Researcher: A methionine flanked by alternating arginines and hydrophobic residues marks the strand at the centre of this site on a bacterial cupin domain-containing protein.

The target is: MDGLRRINLFELVPEYDESDPEGYRVGATRLGPALGASQMGASLYDLPPGQSICPYHYEYPEEEWLVVLAGHVTLRHPGGEDELGRGDIVCFPSGPDGAHKVTCLGDETARVVISSTKQTPAIAVYPDSGKVGIWPGDDRDRLMMRREMLEYYDGEV

The starting 66-residue minibinder is: VRVEEAPSDDPHFRRLRLTGKDSKGEKLTAYYYYPANAPAISPKTGLTPVELGLELFERARAILDQ

A model of the two together, with the target as the first chain:
Amino acid sequence: MDGLRRINLFELVPEYDESDPEGYRVGATRLGPALGASQMGASLYDLPPGQSICPYHYEYPEEEWLVVLAGHVTLRHPGGEDELGRGDIVCFPSGPDGAHKVTCLGDETARVVISSTKQTPAIAVYPDSGKVGIWPGDDRDRLMMRREMLEYYDGEV
Amino acid sequence: VRVEEAPSDDPHFRRLRLTGKDSKGEKLTAYYYYPANAPAISPKTGLTPVELGLELFERARAILDQ
Repeated sequence: MDGLRRINLFELVPEYDESDPEGYRVGATRLGPALGASQMGASLYDLPPGQSICPYHYEYPEEEWLVVLAGHVTLRHPGGEDELGRGDIVCFPSGPDGAHKVTCLGDETARVVISSTKQTPAIAVYPDSGKVGIWPGDDRDRLMMRREMLEYYDGEV
Repeated sequence: VRVEEAPSDDPHFRRLRLTGKDSKGEKLTAYYYYPANAPAISPKTGLTPVELGLELFERARAILDQ
């Protein structure tokens, strides 16, 4: 490619995957491959009312940033929950302090960008379900681990 | 740690089931997915799927024990 690679975030129509479970049905488009990125990644998300991008999780070694482009999302984080709107930006640091779940609770679809460092092996920890995922970044896919013995309130809200 | 191959719903991947215990004796179960066409020894790591699955199991166990 000899020309500038570019994407306009307001002209995209993100894709929905019919296999996504209810509660996690967001429109998503990866930006990195089209822009030729290798060390940073980013995705555009449209969150229809009631939908979340991912379960509550934090990551190693990745650092992520969330930018709200339109509408409102509710951010669950270690300090509680906060509503974010157009122009808001937050950082999810590597490790437990960066735990997050991004949900649209309003009446209109929200649009956000999440960008991240792209380092392997990448690790995600899911406190609500007691899972850990590891993506080694080689010719293998992933490992997922969970405790099988339930703690007294495991799985309760 | 006990390792055994388990059926995979996705024909593009095989998976191992690994079982062990955390530091408090609680049972841990992990599934390691790797491509069905993966070579017997990874050229990148020099490891078999069982060997890498065990390494990833121990790393995930250490994270859960924090």

How do they meet?

Modeller: The binder's third strand pairs with target residues R142 to E148, while its helix covers I123, V132, I134, L143 and that methionine, M145. Residues numbered above 120 are the target's, and the rest are the binder's. All structures and binding effects here are computed predictions, not measurements.

Researcher: D22 forms a salt bridge with R147, and T29 hydrogen-bonds to E148. Is the D22K, T29V variant an improvement?

Modeller: Yes, a predicted improvement, so it becomes the reference, the design that we build on and compare against. V29 keeps the backbone bond to R146 and rests against E148. K22 puts like charge near R147, so valine's preference for strands may explain the gain, but neither substitution is isolated.

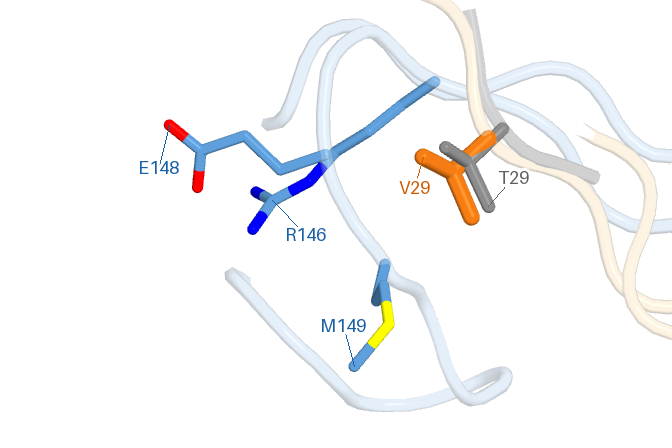
T29V near R146, E148 and M149, with the old side chain gray, the new one orange and target residues blue. The close-ups each come from a single predicted structure, whose polar contacts are dashed; the text goes by what most predictions agree on, which may be fewer bonds.

Researcher: On the helix, L64 touches V132 and M145. Does L64M retain less affinity?

Modeller: No, it is predicted to hold more, and is carried forward. M64 also reaches K131 and R146, probably because it is longer and more flexible.

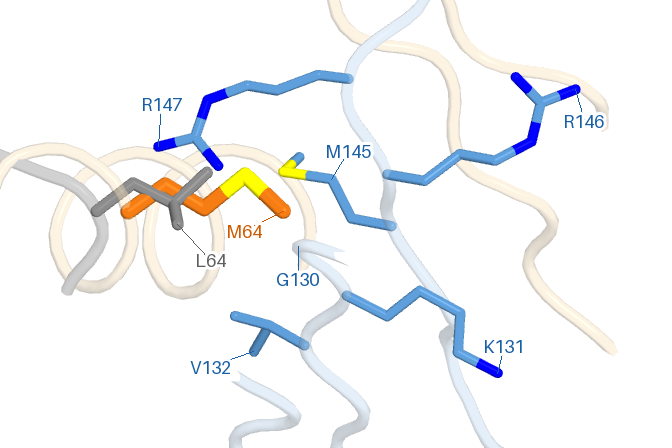
L64M beside target K131, V132, M145 and R146.

Researcher: Loop residue K44 grazes G137, and M64 has that wider reach. Suppose K44R and M64I are introduced together?

Modeller: Probably little change in modelled binding, so the reference stays. R44 forms salt bridges with D139 and D141, while I64 trades K131 and R146 for R147. The effects may cancel.

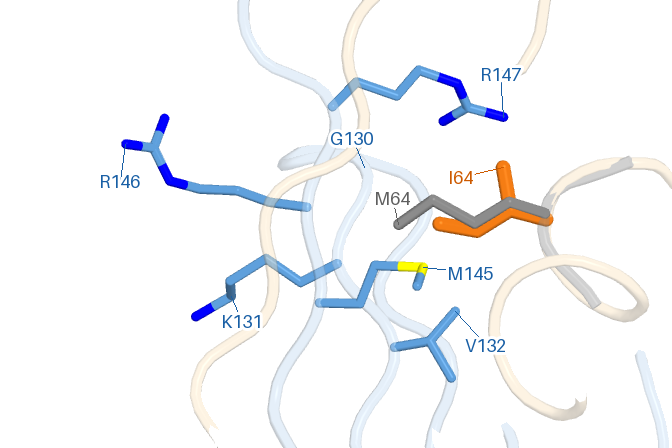
M64I beside target V132, M145 and R147.

Researcher: Y33 lies against R142 and pairs with its backbone. What would you expect from Y33F?

Modeller: Probably no change in predicted strength, and it is not kept. Both contacts persist, suggesting the hydroxyl adds little.

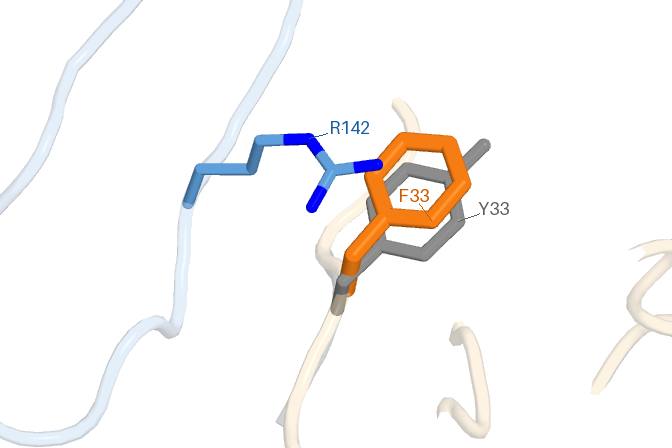
Y33F beside target R142.

Researcher: Strand residue L28 touches M145 and R147, and M64 also meets M145. Is L28M with M64F an improvement?

Modeller: No, the prediction is a large step backward, with no reliable bound arrangement. A rigid ring may crowd position 64, though either substitution could be responsible.

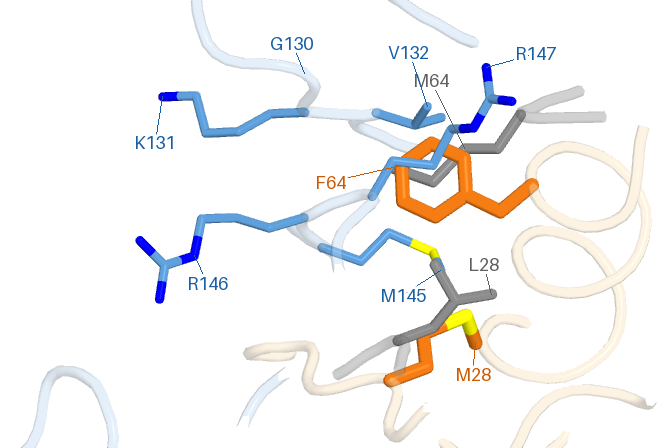
L28M and M64F near target V132, M145 and R147.

Researcher: On the helix, R59 touches P121, and M64 reaches K131 and R146. Does R59I with M64I retain less affinity?

Modeller: Yes, it is predicted to retain less. I59 meets I134, while I64 keeps only V132 and M145. The shorter reach at 64 may contribute, as may losing the arginine.

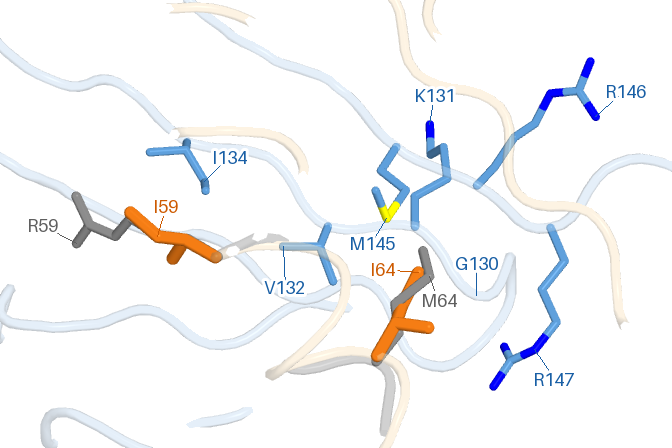
R59I and M64I near target V132, I134 and M145.

Researcher: V29 rests on R146 and pairs with its backbone. What happens with V29W?

Modeller: Binding is expected to weaken. W29 keeps both contacts and adds E148, so the contacts do not explain the loss. Perhaps valine supports the strand better.

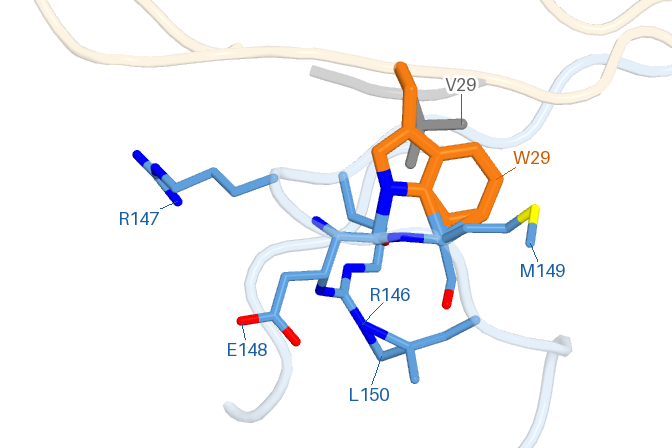
V29W beside target R146, E148 and M149.

Researcher: What would you expect from V29Q, at that same R146 contact, with I63M, where the helix covers I123 and V132?

Modeller: Much weaker predicted binding, without a dependable pose. Both swap a beta-branched side chain for a flexible one, which might loosen the fit.

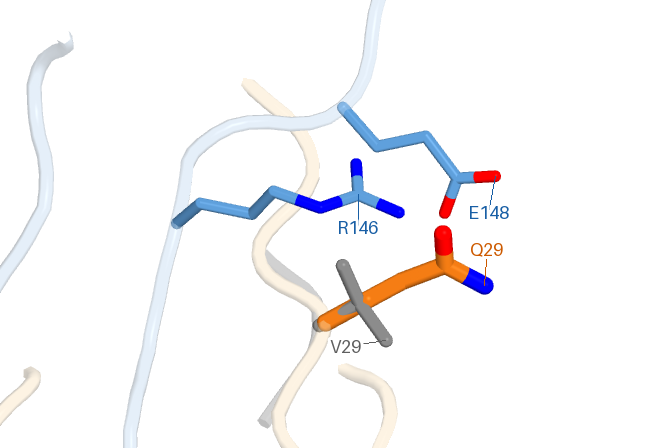
V29Q overlaid on the reference pose, near target R146 and E148.

Researcher: Y34, on the pairing strand, only brushes D141. Is Y34L an improvement?

Modeller: No, it is a predicted step backward. L34 brushes D141 too, leaving the loss unexplained by its contacts. The ring may support the binder's own fold.

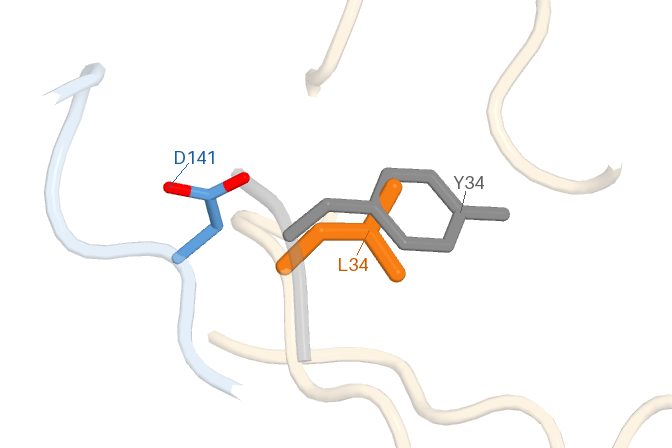
Y34L beside target D141.

Researcher: V29 and Y31 make backbone bonds to R146 and M144, respectively. Does V29L with Y31R retain less affinity?

Modeller: Yes, far less by prediction, and the binder's placement becomes uncertain. Both new residues favor strands less than the old ones, which could undermine the pairing.

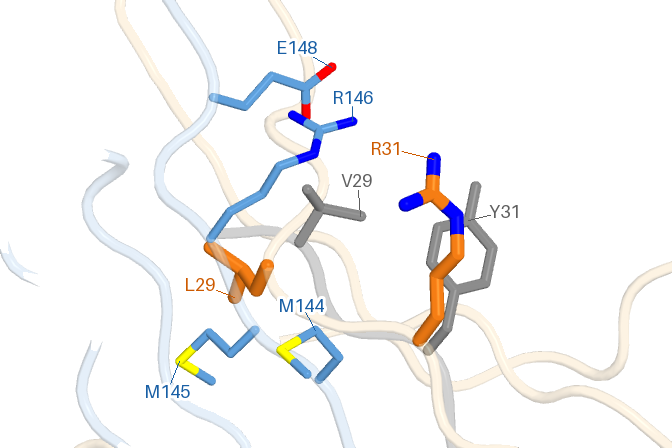
V29L and Y31R overlaid on the reference pose, near target M144 and R146.

Researcher: Loop residue S42 sits just within reach of D139. Suppose S42N is introduced?

Modeller: Little change is expected, so serine stays. N42 hydrogen-bonds to D139, but that may merely replace a bond to water.

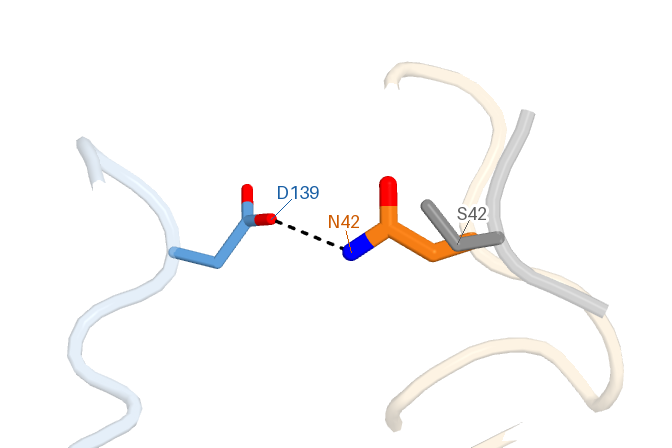
S42N beside target D139.

Researcher: R17, on the second strand, skims E148. What should R17L do to binding, if anything?

Modeller: Probably nothing, according to the prediction, and the reference stands. L17 makes no lasting target contact, suggesting a peripheral position.

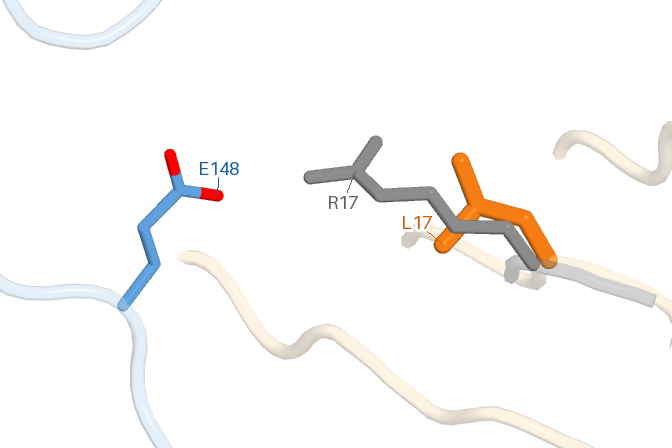
R17L near target E148.

Researcher: L28 covers M145 and R147, while Y32 hydrogen-bonds to D141 and lies against R142 and L143. Is L28E with Y32I an improvement?

Modeller: No, predicted binding falls sharply, and no convincing complex emerges. A charge beside M145 could be costly, as could losing tyrosine's ring and hydroxyl.

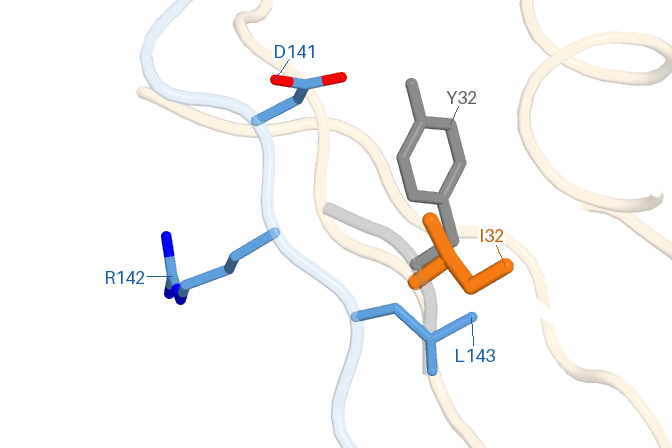
Y32I overlaid on the reference pose, near target D141, R142 and L143.

Researcher: F13, on the second strand, touches R140, and A30 sits against L143 and M145. Does F13A with A30L retain less affinity?

Modeller: Yes, far less is predicted, with no trustworthy pose. Leucine may overfill the space at 30, or removing the ring at 13 may cost packing.

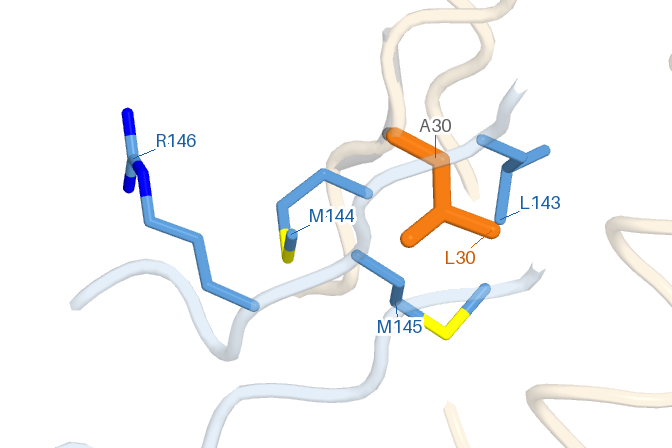
A30L overlaid on the reference pose, near target L143 and M145.

Researcher: Suppose F13W and Y32W enlarge the rings that touch R140 and D141 to L143?

Modeller: Modelled binding weakens greatly, and the contacts cannot be placed. Tryptophan may be too bulky at one or both positions.

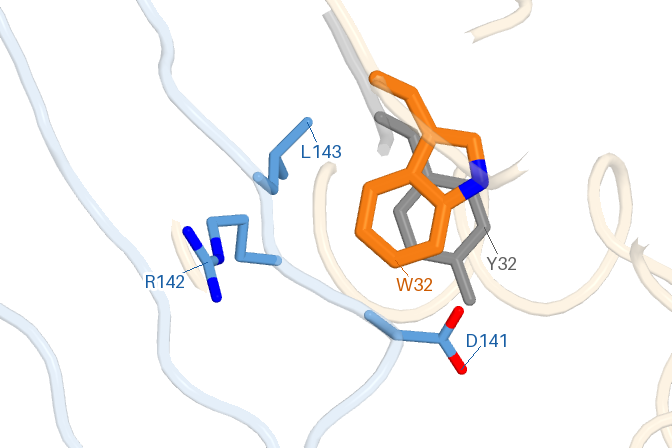
Y32W beside target D141, R142 and L143.

Researcher: K44 still only grazes G137. What would you expect from K44R alone?

Modeller: Stronger predicted binding, making this the reference. R44 hydrogen-bonds to the P136 backbone and forms salt bridges with D139 and D141, so its broad charged group seems to suit this acidic loop. This also suggests that M64I cancels the benefit in the earlier pair.

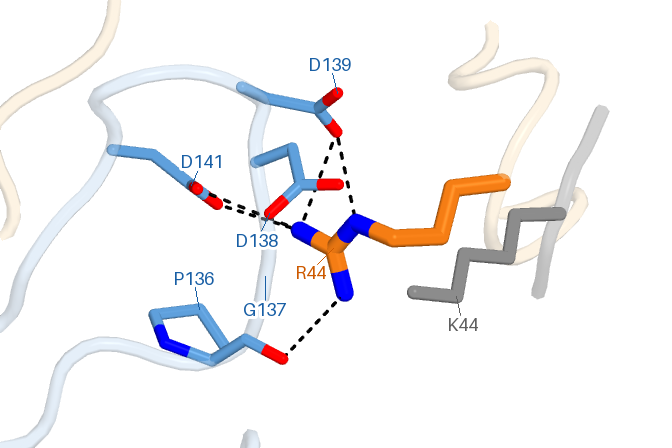
K44R beside target P136, G137, D139 and D141.

Researcher: On the pairing strand, E26 forms a salt bridge with R147, and Y33 leans on R142. Is E26Q with Y33D an improvement?

Modeller: Yes, a predicted improvement, and both are kept. Q26 loses its bridge but still touches R147, while D33 keeps the backbone bond and gains a bridge to R142. K22 no longer sits close to R147, although R15 now approaches the like-charged R142. The new bridge plausibly helps, but neither substitution appears alone.

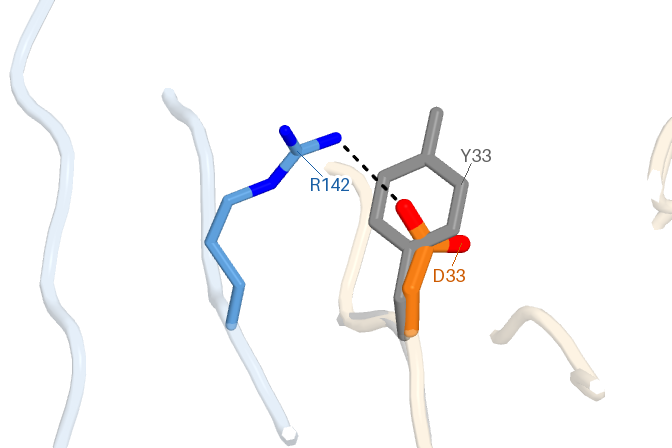
Y33D beside target R142.

Researcher: On the helix, A60 sits against M145. Does A60F retain less affinity?

Modeller: Yes, much less is predicted, and no bound position is reliable. The helix probably lies too close to the target to admit a ring.

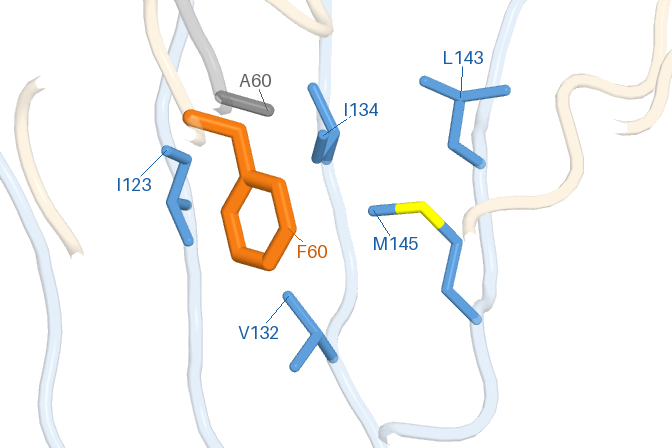
A60F among target V132, I134, L143 and M145.

Researcher: Which design comes out best, and what does this target want?

Modeller: The best carries D22K, E26Q, T29V, Y33D, K44R and L64M, and is predicted to bind far better than the start.

Its sequence is: VRVEEAPSDDPHFRRLRLTGKKSKGQKLVAYYDYPANAPAISPRTGLTPVELGLELFERARAIMDQ

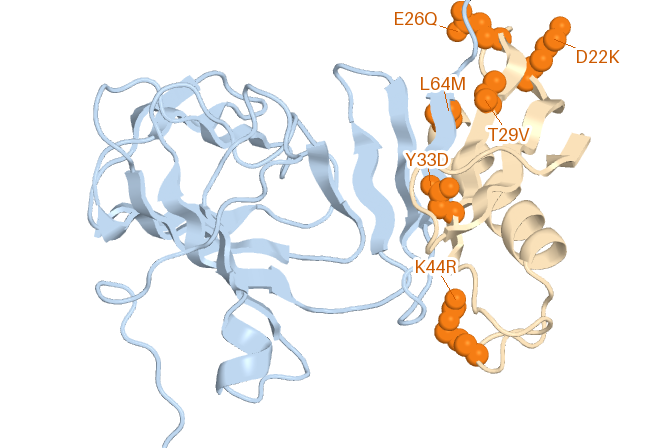
The final complex, with the target pale blue, the binder pale orange and side chains that differ from the start as orange spheres.

Modeller: The predictions favor a strand that pairs through the backbone at binder positions 27, 29, 31 and 33, with compact valine at 29. Around target M145, they favor hydrophobic cover from L28 and F57, small residues at 30 and 60, and flexible methionine at 64. At the polar edge, they favor arginine at 44 for the acidic loop and, less certainly, aspartate at 33 facing R142.

They disfavor tryptophan at 29, phenylalanine at 60 and leucine at 34. Replacing F13, L28, A30, Y31, Y32 or I63 also looks risky, though that evidence comes only from paired substitutions.